Side-chain swaps in a minibinder against a bacterial thioesterase

The starting design is a helical minibinder of 87 residues that lies across strands of a bacterial thioesterase and reaches the end of a neighbouring helix. All structures and binding changes described here come from a computational model, not from experiment.

Target sequence: MNNTELQTYLHTHIPLSAAMQVEVREATPEYIELHAPLAPNVNHRGTAFGGSIATLATLAGWSLLRVRLDGMEPLPHLVIQRNTMEFMRPIPGAFSARVHFPADADWPGFQAKLAERGKAKLSLQVEVLSDGAVAARLDGVFVALTV

Starting binder: SLLNVGTVEEAFEVLERIFYAFINDDDDSDPESESARLVRALSDEQIATLNDVLDNHVGEDGFYRQYFPTPQDFAQLMERIFSLRRQ

The binder's first helix sets F22 and I23 against a patch formed by target V79, K119 and L145, and the acidic loop after it meets target R117, K119 and K121. Further along, binder Y67, F68 and P69 cover target V79 and H77, while the fifth helix runs past the target's final residues. This design is our first reference, and each trial builds on the best design so far.

Trial 1. What happens with D28S+P69K, both in binder loops? D28 rests on target R117 and forms a salt bridge with K119, while P69 touches target H77.

Prediction: The variant ranks far worse and has no reliable pose. Removing an acid and adding a base may both be costly against this basic surface, but their effects cannot be separated.

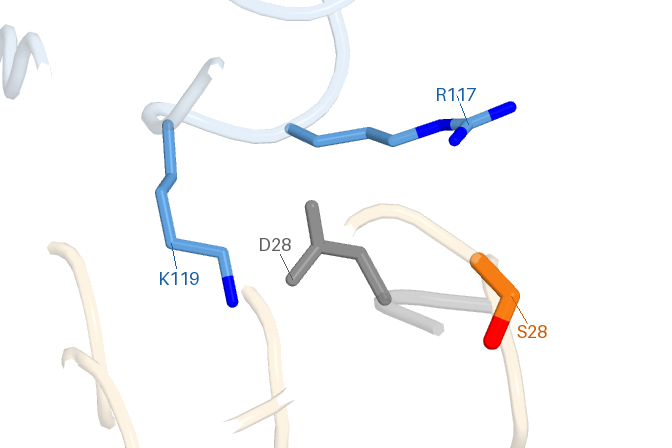
D28S beside target R117 and K119, with the old side chain gray, the new one orange and target residues blue. Each close-up shows one of several predicted models, with close polar atoms joined by dashes; only those that persist from model to model count as bonds in the text.

Trial 2. How does R80W fare in the fifth helix? The arginine hydrogen-bonds to the backbone of target A115, T146 and V147.

Prediction: Predicted binding is weaker, and the binder's placement becomes uncertain. Tryptophan probably cannot reproduce arginine's long reach and fan of hydrogen-bond donors.

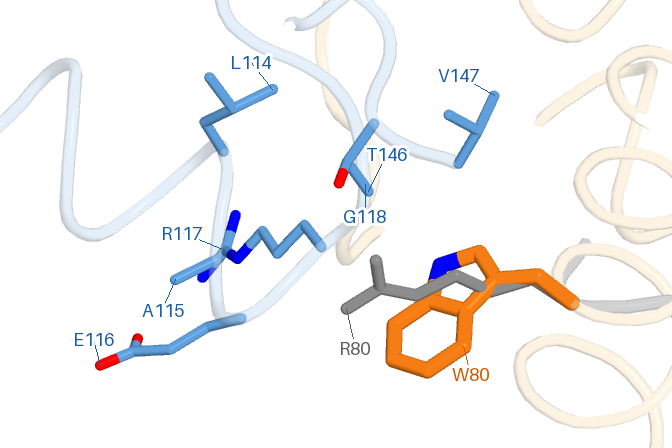
R80W among target L114, A115, E116, R117, G118, T146 and V147.

Trial 3. What does F22W do in the first helix? F22 lies against target K119 and L145, with a backbone hydrogen bond to K119.

Prediction: The design ranks about the same, so the reference stays. Tryptophan gives up L145 but keeps the K119 contacts, which may matter more.

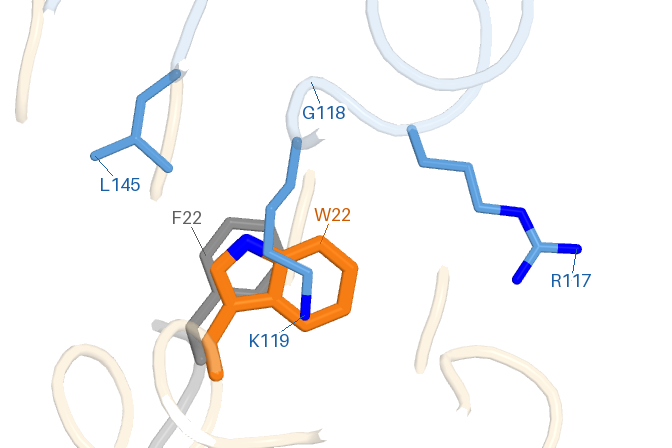
F22W with target R117, G118, K119 and L145.

Trial 4. What about F68D? This loop phenylalanine leans on target H77.

Prediction: Predicted affinity decreases sharply, and no dependable pose emerges. A short, charged side chain is probably costly to shield from water where a nonpolar ring once sat.

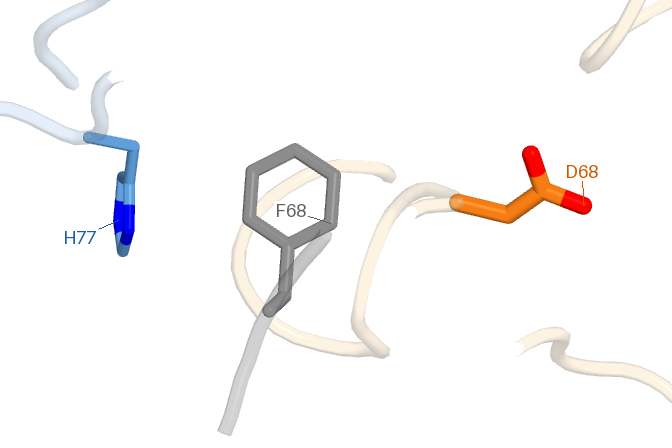
F68D near target H77, with the variant laid onto the earlier design's pose.

Trial 5. Where does D28Q+Y67V land? D28 engages target R117 and K119, and Y67, in the fourth helix, covers target V79.

Prediction: This is expected to be a much weaker binder, and the model cannot place it with confidence. The lost charge, the shorter reach of valine or both could be responsible.

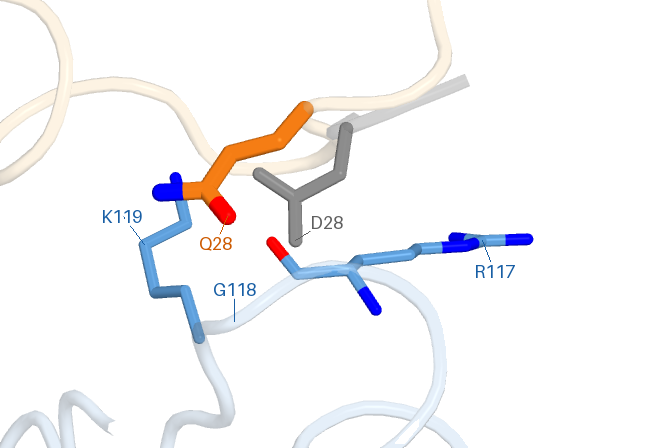
D28Q near target R117, G118 and K119, with the variant overlaid on the earlier design's pose.

Trial 6. What follows from I23F in the first helix? I23 touches target V79 and L145 and makes a backbone hydrogen bond to K121.

Prediction: Predicted binding is stronger, making this the new reference. Phenylalanine keeps those contacts and extends to target Q81 and V143, suggesting that it covers the strand surface more fully. Packing around target L145 shifts too, as binder Y67 and F68 gain contact while F22 and L77 lose it.

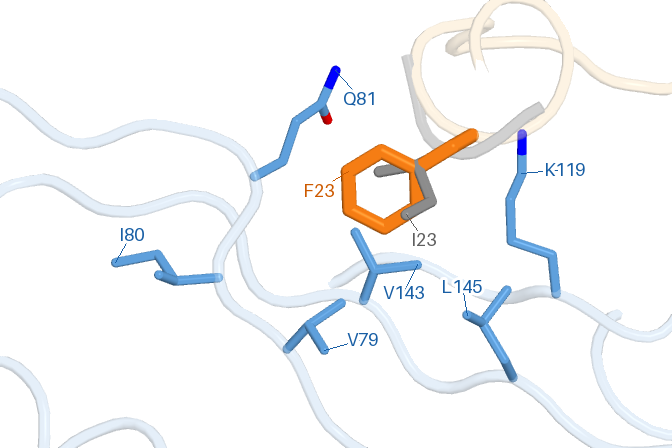
I23F against target V79, I80, Q81, K119, V143 and L145.

Trial 7. How does D73E+R85Y compare? In the reference's fifth helix, D73 hydrogen-bonds to target H77 and touches V147, while R85 sits near the like charge of target R117.

Prediction: The pair ranks better, and both swaps are carried forward. E73 keeps the same partners, Y85 hydrogen-bonds to target R117, and binder D28 gains a salt bridge and a backbone hydrogen bond to that arginine. Relief of charge repulsion is a plausible reason, though neither swap is tested alone.

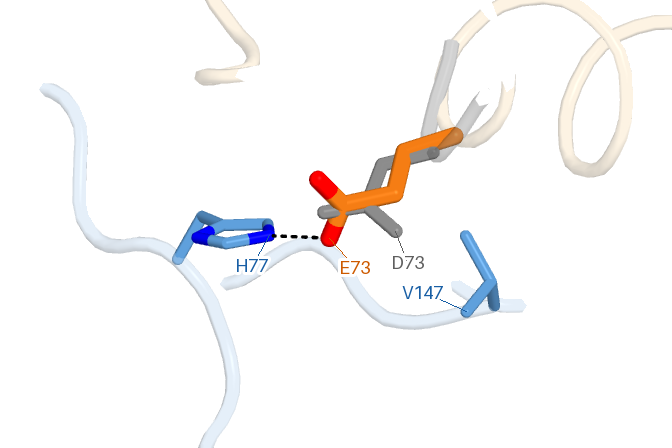
D73E beside target H77 and V147.

Trial 8. What is the effect of F22I? F22 now rests on target K119 and hydrogen-bonds to it through the backbone.

Prediction: Predicted binding is far weaker. The backbone bond survives, but the packing against K119 goes, and binder F23 loses target L145. A short, branched side chain apparently cannot stand in for a broad ring.

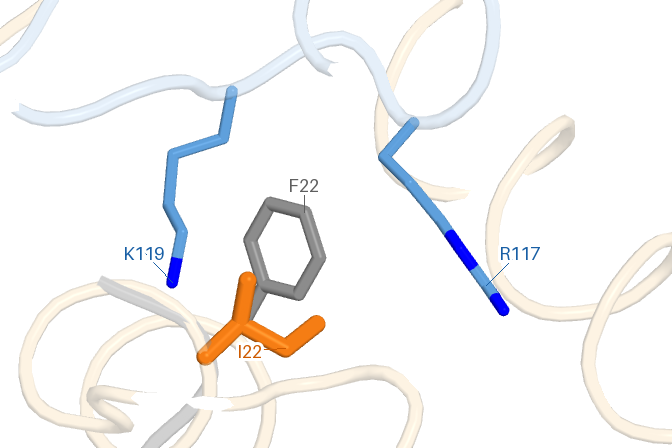
F22I next to target R117 and K119.

Trial 9. What does D28P do to the acidic loop? D28 forms salt bridges with target R117 and K119, plus a backbone hydrogen bond to R117.

Prediction: The variant ranks far worse. Proline touches both residues but makes none of those bonds, and binder Y85 loses its hydrogen bond to R117. The missing charge and a stiffer backbone may both contribute.

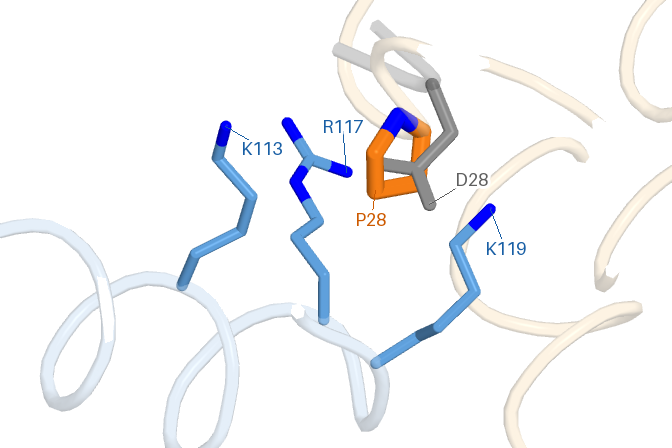
D28P with target K113, R117 and K119.

Trial 10. How does F68I turn out? The loop's ring currently contacts target H77 and L145.

Prediction: Predicted affinity is essentially unchanged, and the swap is not kept. Isoleucine holds L145 but lets go of H77. Taken with F68D, this suggests that nonpolar character matters more here than aromaticity.

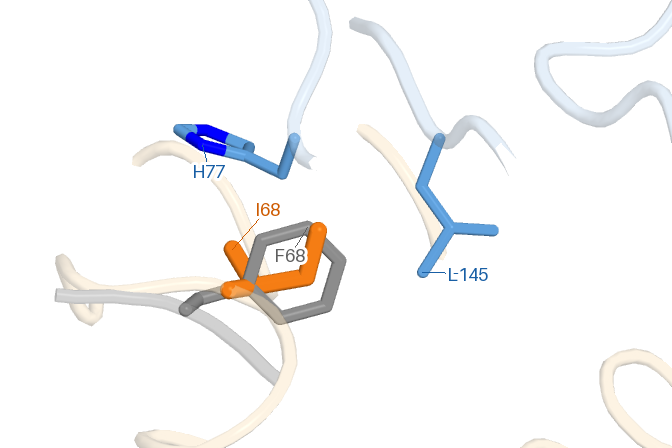
F68I beside target H77 and L145.

Trial 11. What happens when F22Q puts an amide in place of the ring lying on target K119?

Prediction: A far weaker binder is expected, with no trustworthy pose. Since tryptophan is tolerated while isoleucine and glutamine are not, the position seems to need an aromatic face against the lysine.

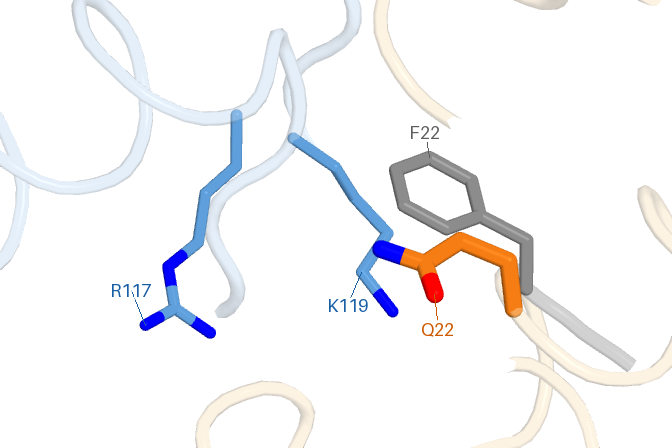
F22Q near target R117 and K119.

Trial 12. What comes of L77M in the fifth helix? The binder's leucine only grazes target G118, L145, T146 and V147.

Prediction: Predicted affinity increases, and M77 joins the reference. Methionine settles against L145 and V147, probably because its longer, flexible chain reaches a surface that leucine falls just short of.

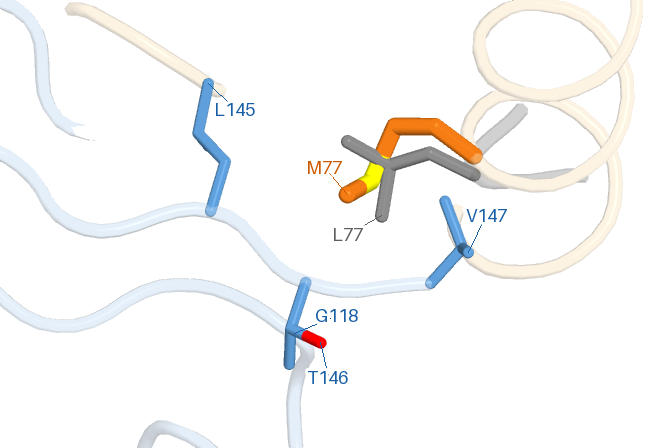
L77M among target G118, L145, T146 and V147.

Trial 13. How does L84F fare further along that helix? L84 sits against target R117.

Prediction: This design ranks worse. Phenylalanine still touches R117, but binder D28 loses its salt bridge to that residue and binder S29 its packing there. The larger ring may disturb the arrangement around the arginine.

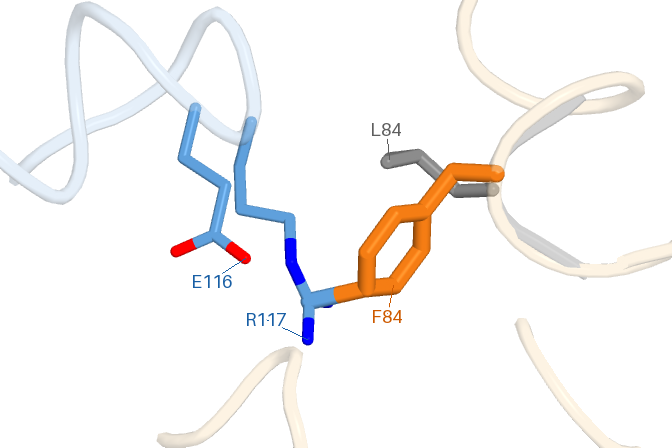
L84F beside target E116 and R117.

Trial 14. What does removing a hydroxyl with Y67F do? The fourth-helix tyrosine covers target V79 and L145.

Prediction: Predicted binding holds about level, so Y67 stays. Phenylalanine keeps the same contacts, implying that the ring does the work.

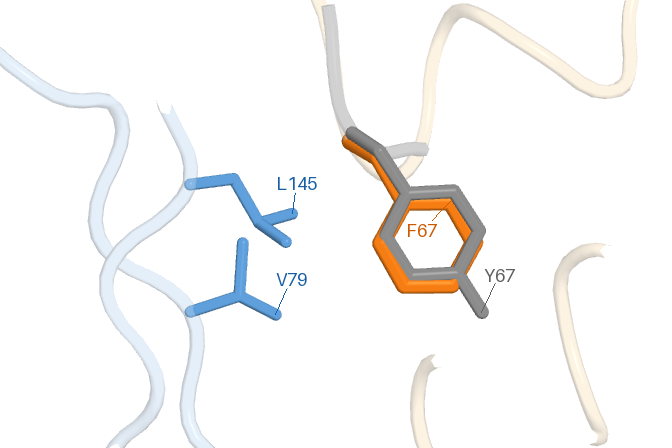
Y67F against target V79 and L145.

Trial 15. What about N24T+D26E? N24, ending the first helix, hydrogen-bonds to target Q81 and K121, while D26 in the loop forms salt bridges with target R82 and K121.

Prediction: The pair ranks about the same and is not adopted. T24 keeps the backbone bond to K121 but merely rests on Q81, and E26 only brushes R82. The lost bonds may be worth little, or the swaps may offset each other.

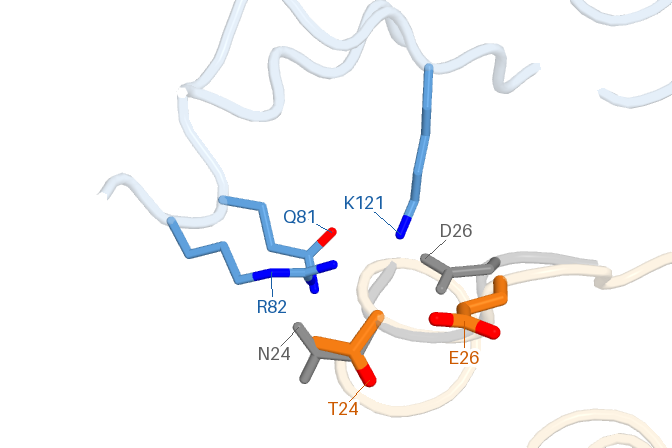
N24T+D26E with target Q81, R82 and K121.

Trial 16. What is the effect of E73G in the fifth helix? The glutamate hydrogen-bonds to target H77 and touches V147.

Prediction: Predicted affinity decreases. Glycine loses H77 and scarcely reaches V147, and binder F68 slips off target L145, although binder R80 gains a bond to the V147 backbone. Lost contacts and a less stable helix are both plausible causes.

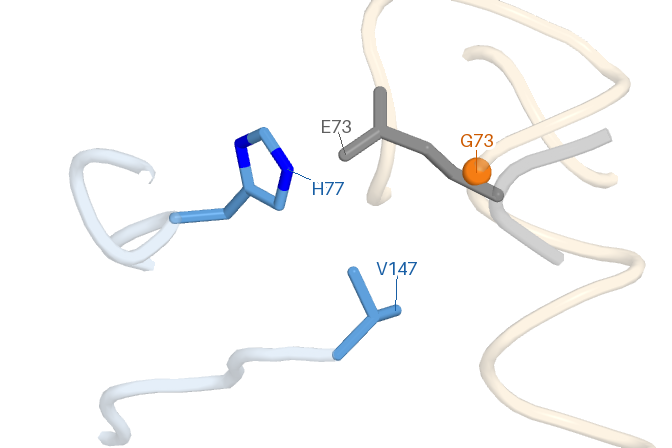
E73G near target H77 and V147.

Trial 17. Where does D26L+S29T land? In the acidic loop, D26 pairs with target R82 and K121, and S29 touches target R117.

Prediction: Predicted binding is much weaker. L26 hardly meets R82, and T29 has no steady partner. Binder N24 and D25 lose backbone bonds to target K121 and K119 respectively, and D28 loses its salt bridge to R117. Trial 15 gives up the D26 salt bridges at little cost, so wider disruption of the loop, from either swap or both, seems the likelier cause.

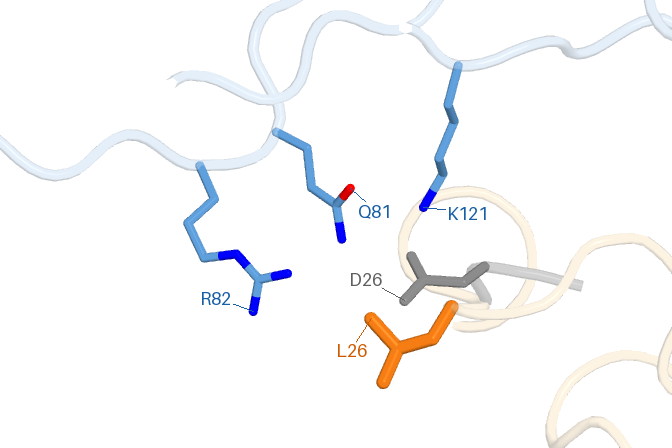
D26L beside target Q81, R82 and K121.

The best design overall carries I23F+D73E+L77M+R85Y. It ranks far better than the start, and its interface is predicted with confidence.

Final binder: SLLNVGTVEEAFEVLERIFYAFFNDDDDSDPESESARLVRALSDEQIATLNDVLDNHVGEDGFYRQYFPTPQEFAQMMERIFSLYRQ

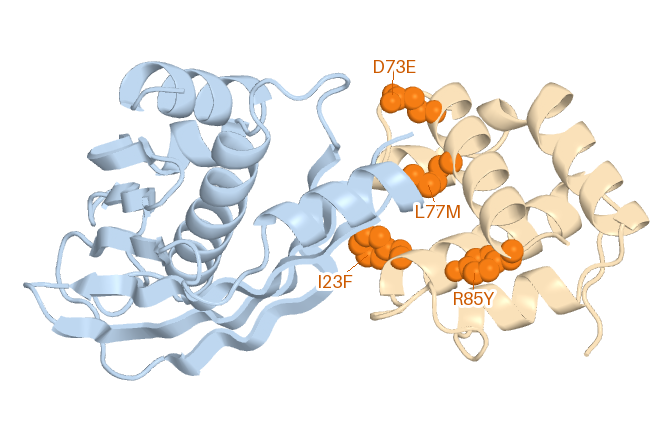
The final complex, with the target pale blue, the binder pale orange and side chains that differ from the start as orange spheres.

For this target, the predictions favor a well-filled nonpolar patch with polar partners around it. On the binder, that means phenylalanine at 23 over target V79, V143 and L145, an aromatic ring at 22 against target K119, and methionine at 77 reaching target L145 and V147. Tyrosine or phenylalanine serves at 67, and a bulky nonpolar side chain at 68.

Around that patch, they favor aspartate at 28 in a loop that keeps its backbone bonds to the target's lysines, arginine at 80 to grip the target backbone, and glutamate at 73 together with tyrosine at 85. They argue against losing the ring at 22, or placing proline at 28, aspartate at 68, glycine at 73 or large rings at 80 and 84. Positive charge at 85, beside target R117, is probably also best avoided.